Biochemist: Which surface of the target, a MazF family transcriptional regulator from Gammaproteobacteria, does this nanobody cover?
Target sequence: MGALTTGQVVVLPFPFSDLTQNKSRPALLLANAERGDWVACQITSRAYTDIRAIEINNDNFIDGSLHCVSYARVGKLFTAHESLFSGIVGKLGEEKLNEIKSAVISLLQNTNDTSL
Starting nanobody: EVQLQESGGGLVQAGGSLRLSCAASGSTKYIFRWGWYRQAPGKQREVVAVIWKGDRTIYVDSVKGRFTISRDNAKNTVYLQMNSLKPEDTAVYYCNVDIVLADDKEEWGKGTLVTVSS

This is the structural model for those sequences.
Amino acid sequence: MGALTTGQVVVLPFPFSDLTQNKSRPALLLANAERGDWVACQITSRAYTDIRAIEINNDNFIDGSLHCVSYARVGKLFTAHESLFSGIVGKLGEEKLNEIKSAVISLLQNTNDTSL
Amino acid sequence: EVQLQESGGGLVQAGGSLRLSCAASGSTKYIFRWGWYRQAPGKQREVVAVIWKGDRTIYVDSVKGRFTISRDNAKNTVYLQMNSLKPEDTAVYYCNVDIVLADDKEEWGKGTLVTVSS
Repeated sequence: MGALTTGQVVVLPFPFSDLTQNKSRPALLLANAERGDWVACQITSRAYTDIRAIEINNDNFIDGSLHCVSYARVGKLFTAHESLFSGIVGKLGEEKLNEIKSAVISLLQNTNDTSL
Repeated sequence: EVQLQESGGGLVQAGGSLRLSCAASGSTKYIFRWGWYRQAPGKQREVVAVIWKGDRTIYVDSVKGRFTISRDNAKNTVYLQMNSLKPEDTAVYYCNVDIVLADDKEEWGKGTLVTVSS
């Protein structure tokens, strides 16, 4: 796999421990956590009731795409090693990436989110 | 939409070989995981082998060293090479994929019967 960067949308198995029921799930790379680890957030096809979800559409990609309108679940952060990534589906443009990062930062600081 | 068509099942004597194929058609761009499953009479469906894009593979212990899962990306086809077949391998074999961003959606083939005679 080529060099990874923040803003890429990768595909990985989820849940990691269930060989018979795991699914291909997309995730947005938010930060390099060194030694092949990445901080990421879940991307889903539905916002459900998540008031923090940030919409991603195909205009937000500078490369690649997802097959439908999707949502970055900024409260669903996790760390994963790059060896789990089965591929890259695209990369978000800087404006959308910064919007999502700002929402994550606001969540961590327990402050009002100006973009939501 | 993704459609799956399986082929290659049949009757074979113990010790023989079969190669199963599963051709995917439709919107295959977002498939990153392919699997073979089997269901013997009166048993629950079980995983046999899984292959991920990038060629990471997973096998159930009972088939390791005898079965090989592989892909032909140009043909959108996944294969299961089954060697040294045993009567306990008798089952309906199913192909399965999941579609990235269809969180609960997966596609299954109709199954192909493999019968291994002693």

Structural biologist: A mixed one. Target strands supply a greasy patch around Val11, Leu12, Pro13 and Val89, next to basic Lys23 and Arg25. Around them, loops bring Leu19, Thr20 and Asn22 on one side, and Ser45, Arg46, Ser65, Leu66 and His67 on another. In the starting nanobody, CDR1 places Phe32 on Val11 and Val89, CDR2 places Trp52 on Leu12 and Pro13, and CDR3 offers Asp98 to Lys23 and Ser24. Numbering runs sequentially along each chain, not by an antibody scheme. Every structure and every verdict on binding here is computed; none comes from an experiment.

Biochemist: The starting nanobody is our first reference. True or false: relative to it, Ile31→Val in CDR1 with Tyr59→Phe in CDR2 would favor binding to the target.

Structural biologist: True, binding is predicted to improve, and both edits enter the reference. Neither position has a steady target contact before or after, so the contacts don't explain the gain directly. Elsewhere, the binder's Asp103 picks up a salt bridge with target Arg46, while Tyr30 loses a hydrogen bond to the backbone of Ser65. The two edits can't be credited separately.

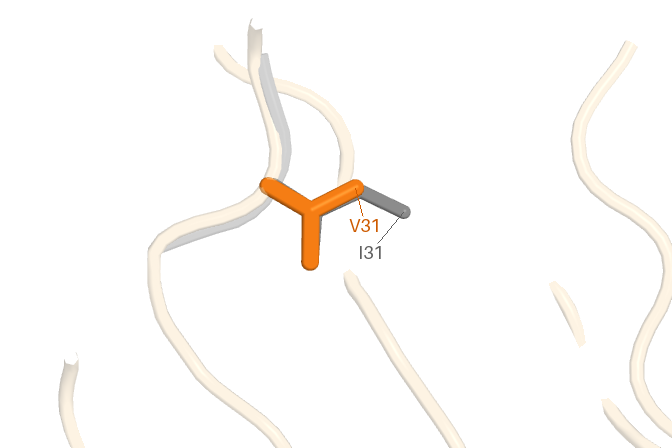
Ile31→Val, with the old side chain in gray and the new one in orange; no target residue is close enough to be drawn. Dashes in these pictures mark polar contacts in a single prediction; a bond that most other predictions lack is treated as absent in the text.

Biochemist: Would Trp52→Thr, in CDR2, disrupt binding to the target?

Structural biologist: Yes, severely, according to the model. Trp52 lies against target residues Leu12, Pro13 and Ser24; Thr52 reaches only Ser86. A likely reason is size: threonine is too small to replace the tryptophan's broad greasy contact. The reference keeps Trp52.

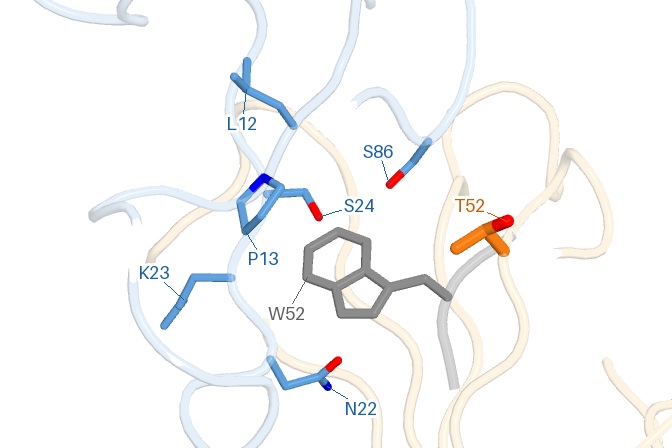
Trp52→Thr in CDR2, near target residues Leu12, Pro13, Lys23 and Ser24.

Biochemist: Is a candidate with Phe32→Glu in CDR1 and Leu101→Met in CDR3 worth synthesizing if my goal is tighter binding?

Structural biologist: No, it is predicted to bind far worse. In the reference, Phe32 sits on target residues Val11, Ser86, Gly87 and Val89, and Leu101 on Pro26, Ile43, Thr44, Ser45 and Leu66. The model can't place the edited complex reliably, so there are no new contacts to read. A charged glutamate probably suits the greasy Val11 and Val89 poorly, but the methionine's share is unknown. The reference is unchanged.

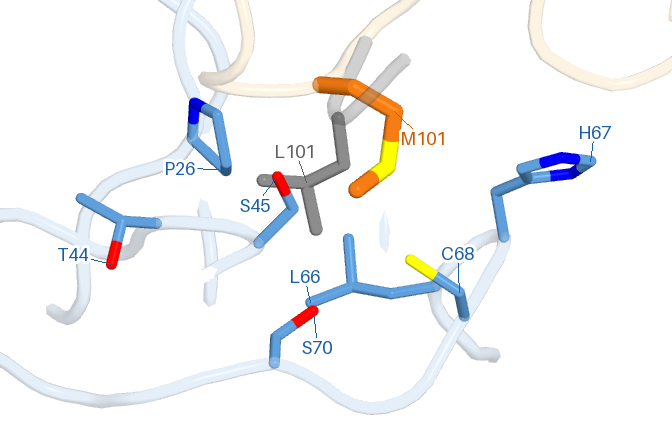
Leu101→Met in CDR3, near target residues Pro26, Thr44, Ser45 and Leu66.

Biochemist: I'm tempted to drop the candidate carrying Trp52→Thr, Leu101→Gly and Lys105→Glu. Would that mean missing a better binder?

Structural biologist: No, drop it; a large decline is predicted. Trp52 and Leu101 both hold target contacts in the reference, while Lys105 has no steady one. No trustworthy arrangement emerges for the triple edit. Losing two large greasy side chains at once plausibly hurts, though the share of each edit stays open. None is kept.

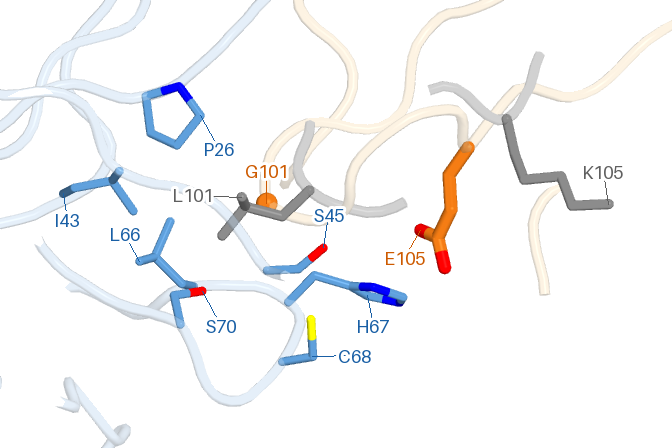
Leu101→Gly and Lys105→Glu in CDR3, near target residues Pro26, Ser45, Leu66 and His67.

Biochemist: In what direction, if any, would Trp52→Met alone move binding to the target?

Structural biologist: Sharply downward, by prediction. Methionine is greasy too, yet the modelled complex loses its definition, leaving nothing to compare with the tryptophan's contacts on Leu12, Pro13 and Ser24. Perhaps a narrow, flexible chain can't stand in for a broad aromatic ring. Trp52 remains.

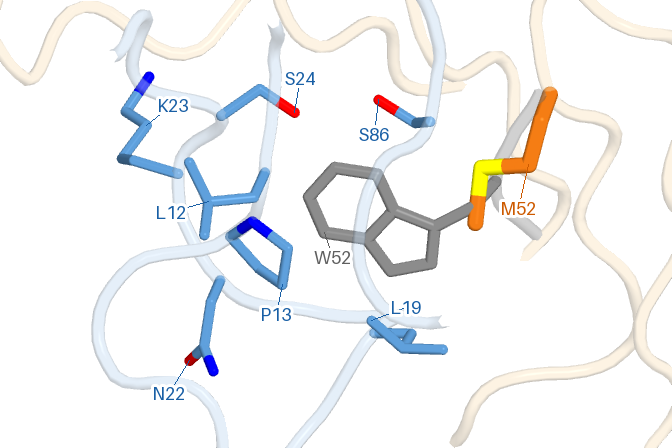
Trp52→Met in CDR2, near target residues Leu12, Pro13, Leu19 and Ser24.

Biochemist: Does Phe32→Ile, in CDR1, improve complementarity at the interface with the target?

Structural biologist: No, predicted binding worsens greatly. This edit stands alone, so the loss belongs to position 32. Phe32 covers target residues Val11, Ser86, Gly87 and Val89; with isoleucine, the model finds no dependable placement. Since isoleucine is also greasy, the aromatic ring itself seems to matter. Phe32 stays in the reference.

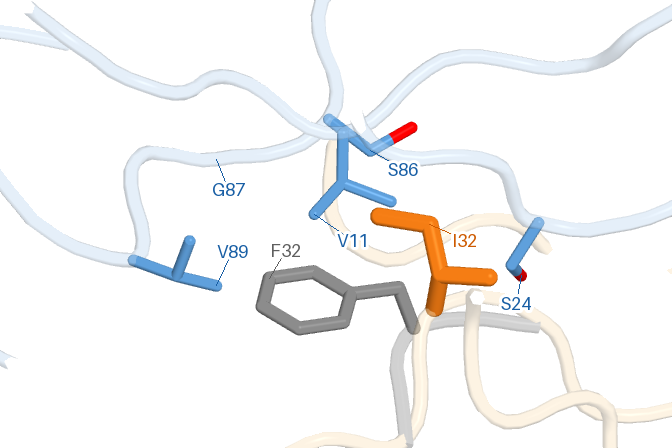
Phe32→Ile in CDR1, laid onto the earlier design's pose, near target residues Val11, Ser86, Gly87 and Val89.

Biochemist: True or false: relative to the reference, Leu101→Asn in CDR3 would favor binding to the target.

Structural biologist: True, an improvement is predicted, and Asn101 joins the reference. Leu101 rested on Pro26, Ile43, Thr44, Ser45 and Leu66. Asn101 keeps Pro26, Thr44 and Ser45, and its side chain adds hydrogen bonds to the backbone of Ser45 and to Ser70. The likely reason is polarity: asparagine can pair with this serine-rich stretch, and leucine can't.

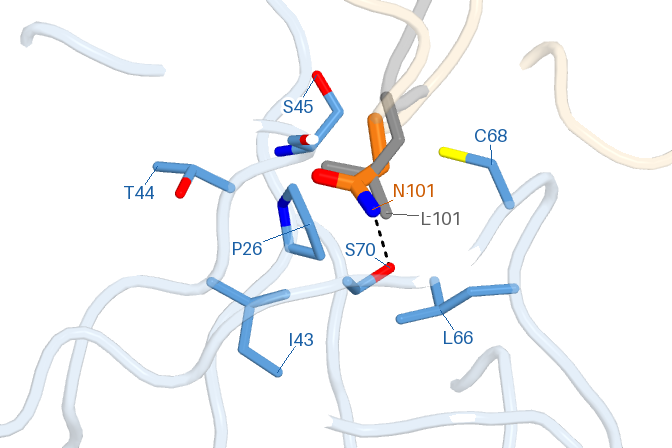
Leu101→Asn in CDR3, near target residues Pro26, Thr44, Ser45 and Ser70.

Biochemist: Would Ile58→Leu in CDR2, together with Asp98→Gly and Asn101→Leu in CDR3, disrupt binding to the target?

Structural biologist: Yes, a large loss is predicted. Asp98 touches Lys23 and hydrogen-bonds to Ser24, Asn101 has the contacts just described, and Ile58 rests on Leu19. The edited complex has no reliable model. Glycine has no side chain to offer Lys23 or Ser24, a plausible part of the damage, but three edits came together. The reference is as before.

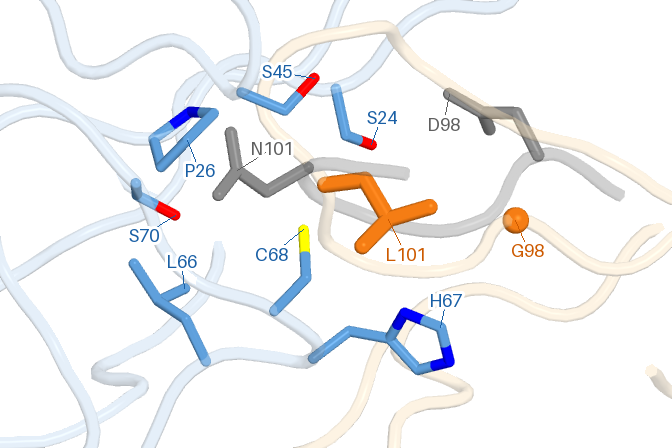
Asn101→Leu and Asp98→Gly in CDR3, near target residues Ser24, Pro26, Ser45 and Ser70.

Biochemist: Is Asp98→Phe, on its own, worth synthesizing if my goal is tighter binding?

Structural biologist: No, it is expected to bind far worse. Here position 98 is isolated. Aspartate suits its neighbors, carrying a negative charge beside Lys23 and hydrogen-bonding to Ser24. Phenylalanine can do neither, which probably explains why the model no longer settles on an interface. Asp98 is retained.

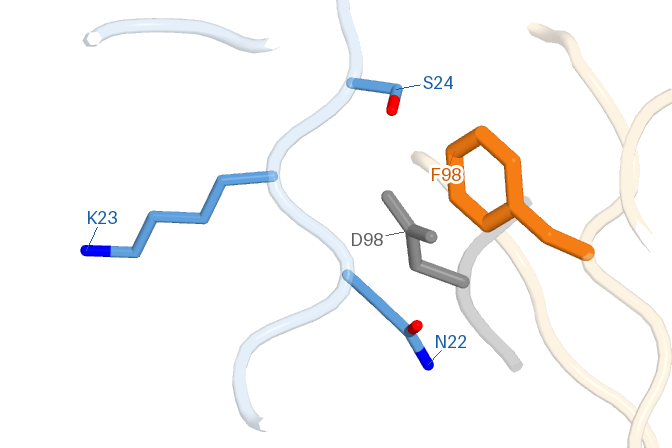
Asp98→Phe in CDR3, near target residues Asn22, Lys23 and Ser24.

Biochemist: I'm tempted to drop the candidate with Phe32→Leu and Arg33→Asp in CDR1 and Asp103→Glu in CDR3. Would that mean missing a better binder?

Structural biologist: No, leave it out; predicted binding falls steeply. Phe32 has its greasy patch, Arg33 hydrogen-bonds to the backbone of Thr20 and Asn22, and Asp103 forms a salt bridge with Arg46. None of this can be traced in the edited complex, whose model is too uncertain. Replacing Arg33 with an acid reverses its charge and may cost those bonds, but no single edit can be blamed. The reference holds.

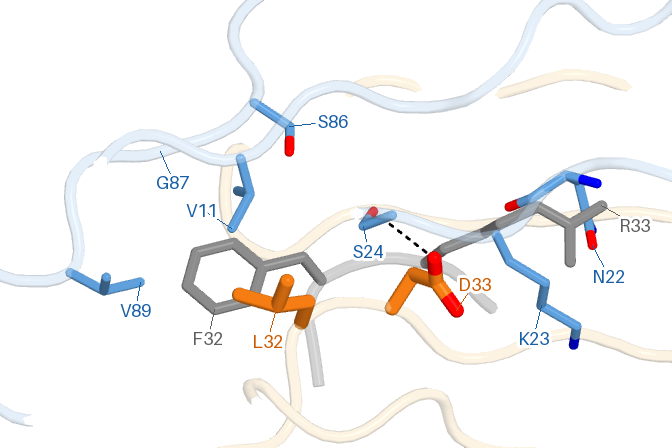
Phe32→Leu and Arg33→Asp in CDR1, near target residues Val11, Asn22, Lys23 and Val89.

Biochemist: In what direction, if any, would Lys29→Arg in CDR1, with Asn101→Gly and Ala102→Asn in CDR3, move binding to the target?

Structural biologist: Upward, by prediction, and all three edits enter the reference. Yet Arg29 only grazes Gly64 and Ser65, losing the lysine's hydrogen bond to Ser65, and Gly101 gives up asparagine's hydrogen bonds. Asn102 touches His67 and Cys68, where Ala102 touched His67 alone. Asp98 gains a salt bridge with Arg25, replacing one from Asp104, and Asp103 gains a hydrogen bond to Thr44. Possibly the small glycine lets the loop settle closer, but the edits can't be separated.

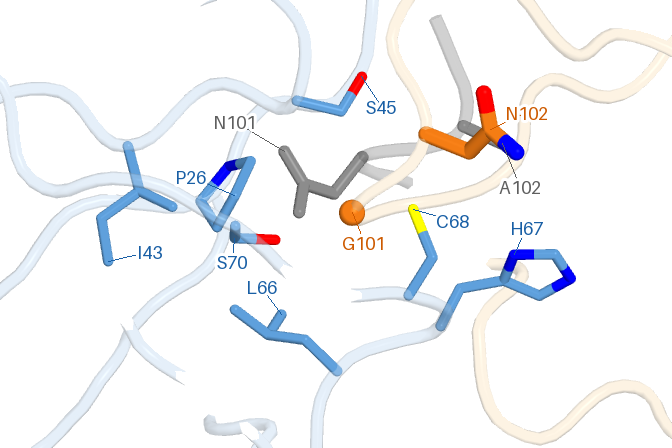
Asn101→Gly and Ala102→Asn in CDR3, near target residues Pro26, Ser45, His67 and Cys68.

Biochemist: Does Ile58→Ala, in CDR2, improve complementarity at the interface with the target?

Structural biologist: No, predicted binding is about the same. Ile58 touches Leu19, and so does the smaller Ala58, so the extra bulk seems to contribute little. Without a gain, the reference keeps isoleucine.

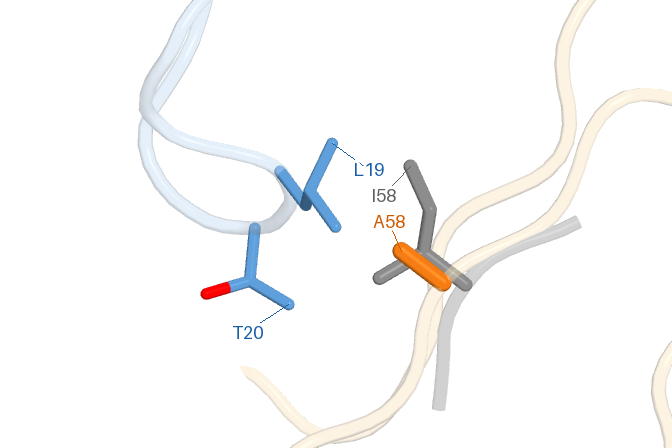
Ile58→Ala in CDR2, near target residues Leu19 and Thr20.

Biochemist: True or false: relative to the reference, Arg56→Lys in CDR2 with Gly101→Arg and Asn102→Ser in CDR3 would favor binding to the target.

Structural biologist: False; it is predicted to disfavor binding strongly. The contacts don't make this obvious: Ser102 gains hydrogen bonds with Ser45 and Ser70, and Arg29 a salt bridge with Asp63. Against that, Tyr30 loses its contacts with Leu66, and Lys56 loses the arginine's light touch on the target. A bulky arginine in place of Gly101 may push the loop out of position, though that is unproven among three edits. The reference is untouched.

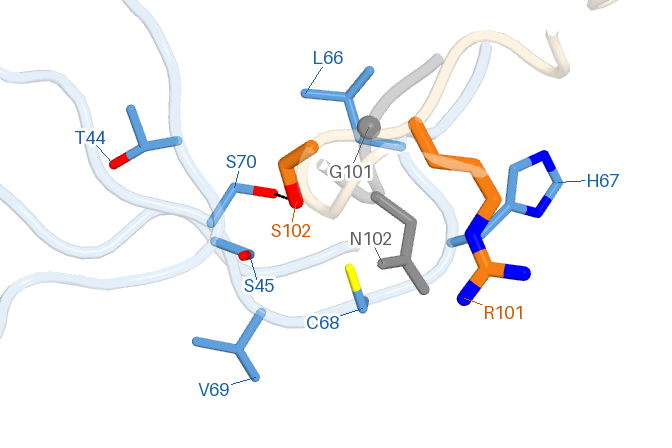
Asn102→Ser and Gly101→Arg in CDR3, near target residues Thr44, Ser45, His67 and Ser70.

Biochemist: Would Tyr30→Asp in CDR1, paired with Ile99→Val in CDR3, disrupt binding to the target?

Structural biologist: Yes, heavily, in the prediction. Tyr30 lies on Ser65, Leu66 and His67 and hydrogen-bonds to Ser65 and the backbone of Leu66; Ile99 also meets His67. The new pair yields no interface clear enough to read. Aspartate lacks tyrosine's ring, a likely loss, although valine's part is unresolved. Both original residues stay.

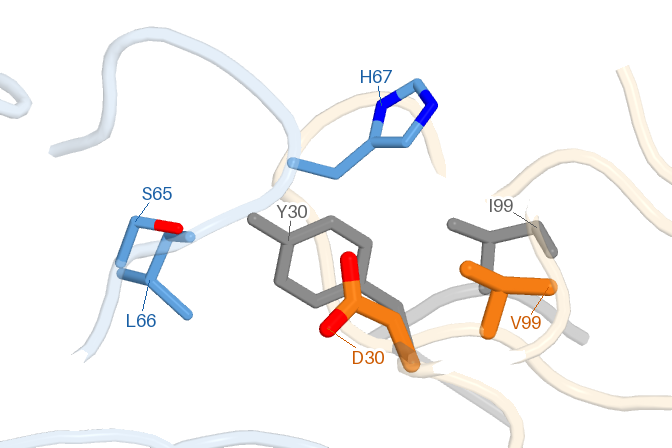
Tyr30→Asp in CDR1 and Ile99→Val in CDR3, laid onto the earlier design's pose, near target residues Ser65, Leu66 and His67.

Biochemist: Is the CDR3 candidate with Val100→Ser, Gly101→Ser and Asp103→Tyr worth synthesizing if my goal is tighter binding?

Structural biologist: No, it probably binds much worse, as modelled. Val100 sits on Val11, Ser24 and Pro26, and Asp103 engages Arg25, Thr44, Ser45 and Arg46. The edited loop can't be placed with confidence. Tyrosine lacks the aspartate's negative charge beside those two arginines, a reasonable suspect, but the edits are not separated. The reference carries on.

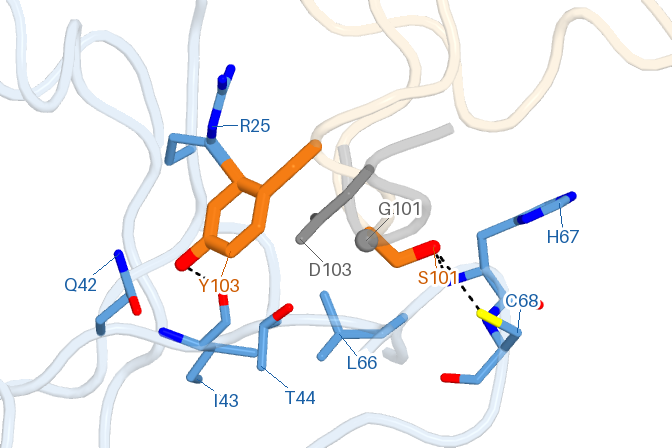
Asp103→Tyr and Gly101→Ser in CDR3, near target residues Arg25, Thr44, Leu66 and His67.

Biochemist: I'm tempted to drop Trp52→Thr, now made on the current reference. Would that mean missing a better binder?

Structural biologist: No, drop it; predicted binding declines plainly, though less drastically than on the earlier reference. Trp52 covers Leu12, Pro13, Ser24 and Ser86, while Thr52 only brushes Ser86. Asp98 also loses a hydrogen bond to Ser24. Threonine's small size again fits the loss, and Trp52 stays.

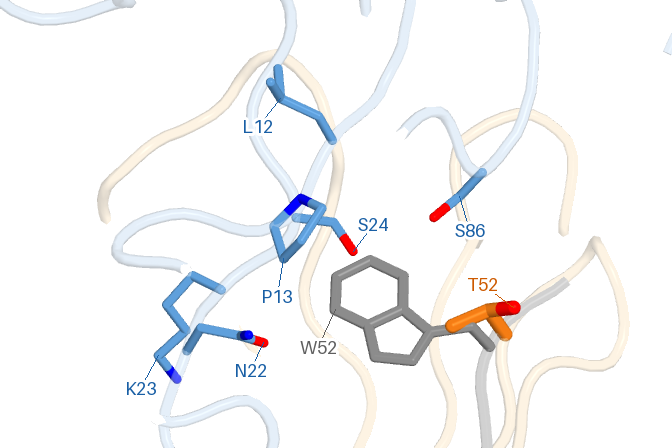
Trp52→Thr in CDR2 of the later reference, near target residues Leu12, Pro13, Lys23 and Ser86.

Biochemist: Which design stands as the overall best?

Structural biologist: The reference that took in Lys29→Arg, Asn101→Gly and Ala102→Asn, on top of Ile31→Val and Tyr59→Phe. It is predicted to bind far better than the starting nanobody.
Final nanobody: EVQLQESGGGLVQAGGSLRLSCAASGSTRYVFRWGWYRQAPGKQREVVAVIWKGDRTIFVDSVKGRFTISRDNAKNTVYLQMNSLKPEDTAVYYCNVDIVGNDDKEEWGKGTLVTVSS

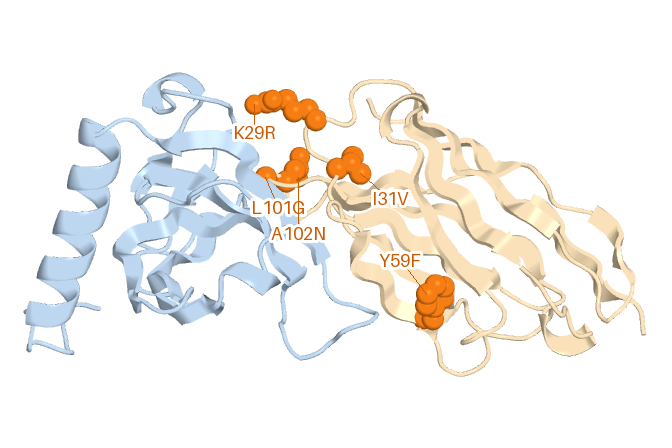
The whole final complex, with the target in pale blue, the binder in pale orange, and the side chains that differ from the start as orange spheres.

Biochemist: So what does this target want from a binder?

Structural biologist: The predictions favor large aromatics on the greasy patch: Trp52 over Leu12 and Pro13, and Phe32 over Val11 and Val89. Single edits support both, since threonine and methionine fail at 52 and isoleucine fails at 32. They also favor an acid at 98, facing Lys23, Ser24 and Arg25; phenylalanine alone is enough to spoil it.

Position 101 is subtler. Asparagine beats leucine in a clean comparison, and glycine then succeeds alongside two other edits, so asparagine's hydrogen bonds aren't indispensable. Methionine, arginine and serine appear there only in losing combinations, as does glycine when Trp52 is also lost.

Tyr30 on the Ser65 to His67 loop, Arg33 by Asn22, and Asp103 near Arg25 and Arg46 look worth keeping, but their edits were never tested alone. Position 58 is forgiving, at least toward alanine. What to avoid, then, is shrinking the aromatics at 32 and 52 or giving up the acid at 98. More contacts don't guarantee a better prediction either: the Ser102 candidate gained several and still fell far behind.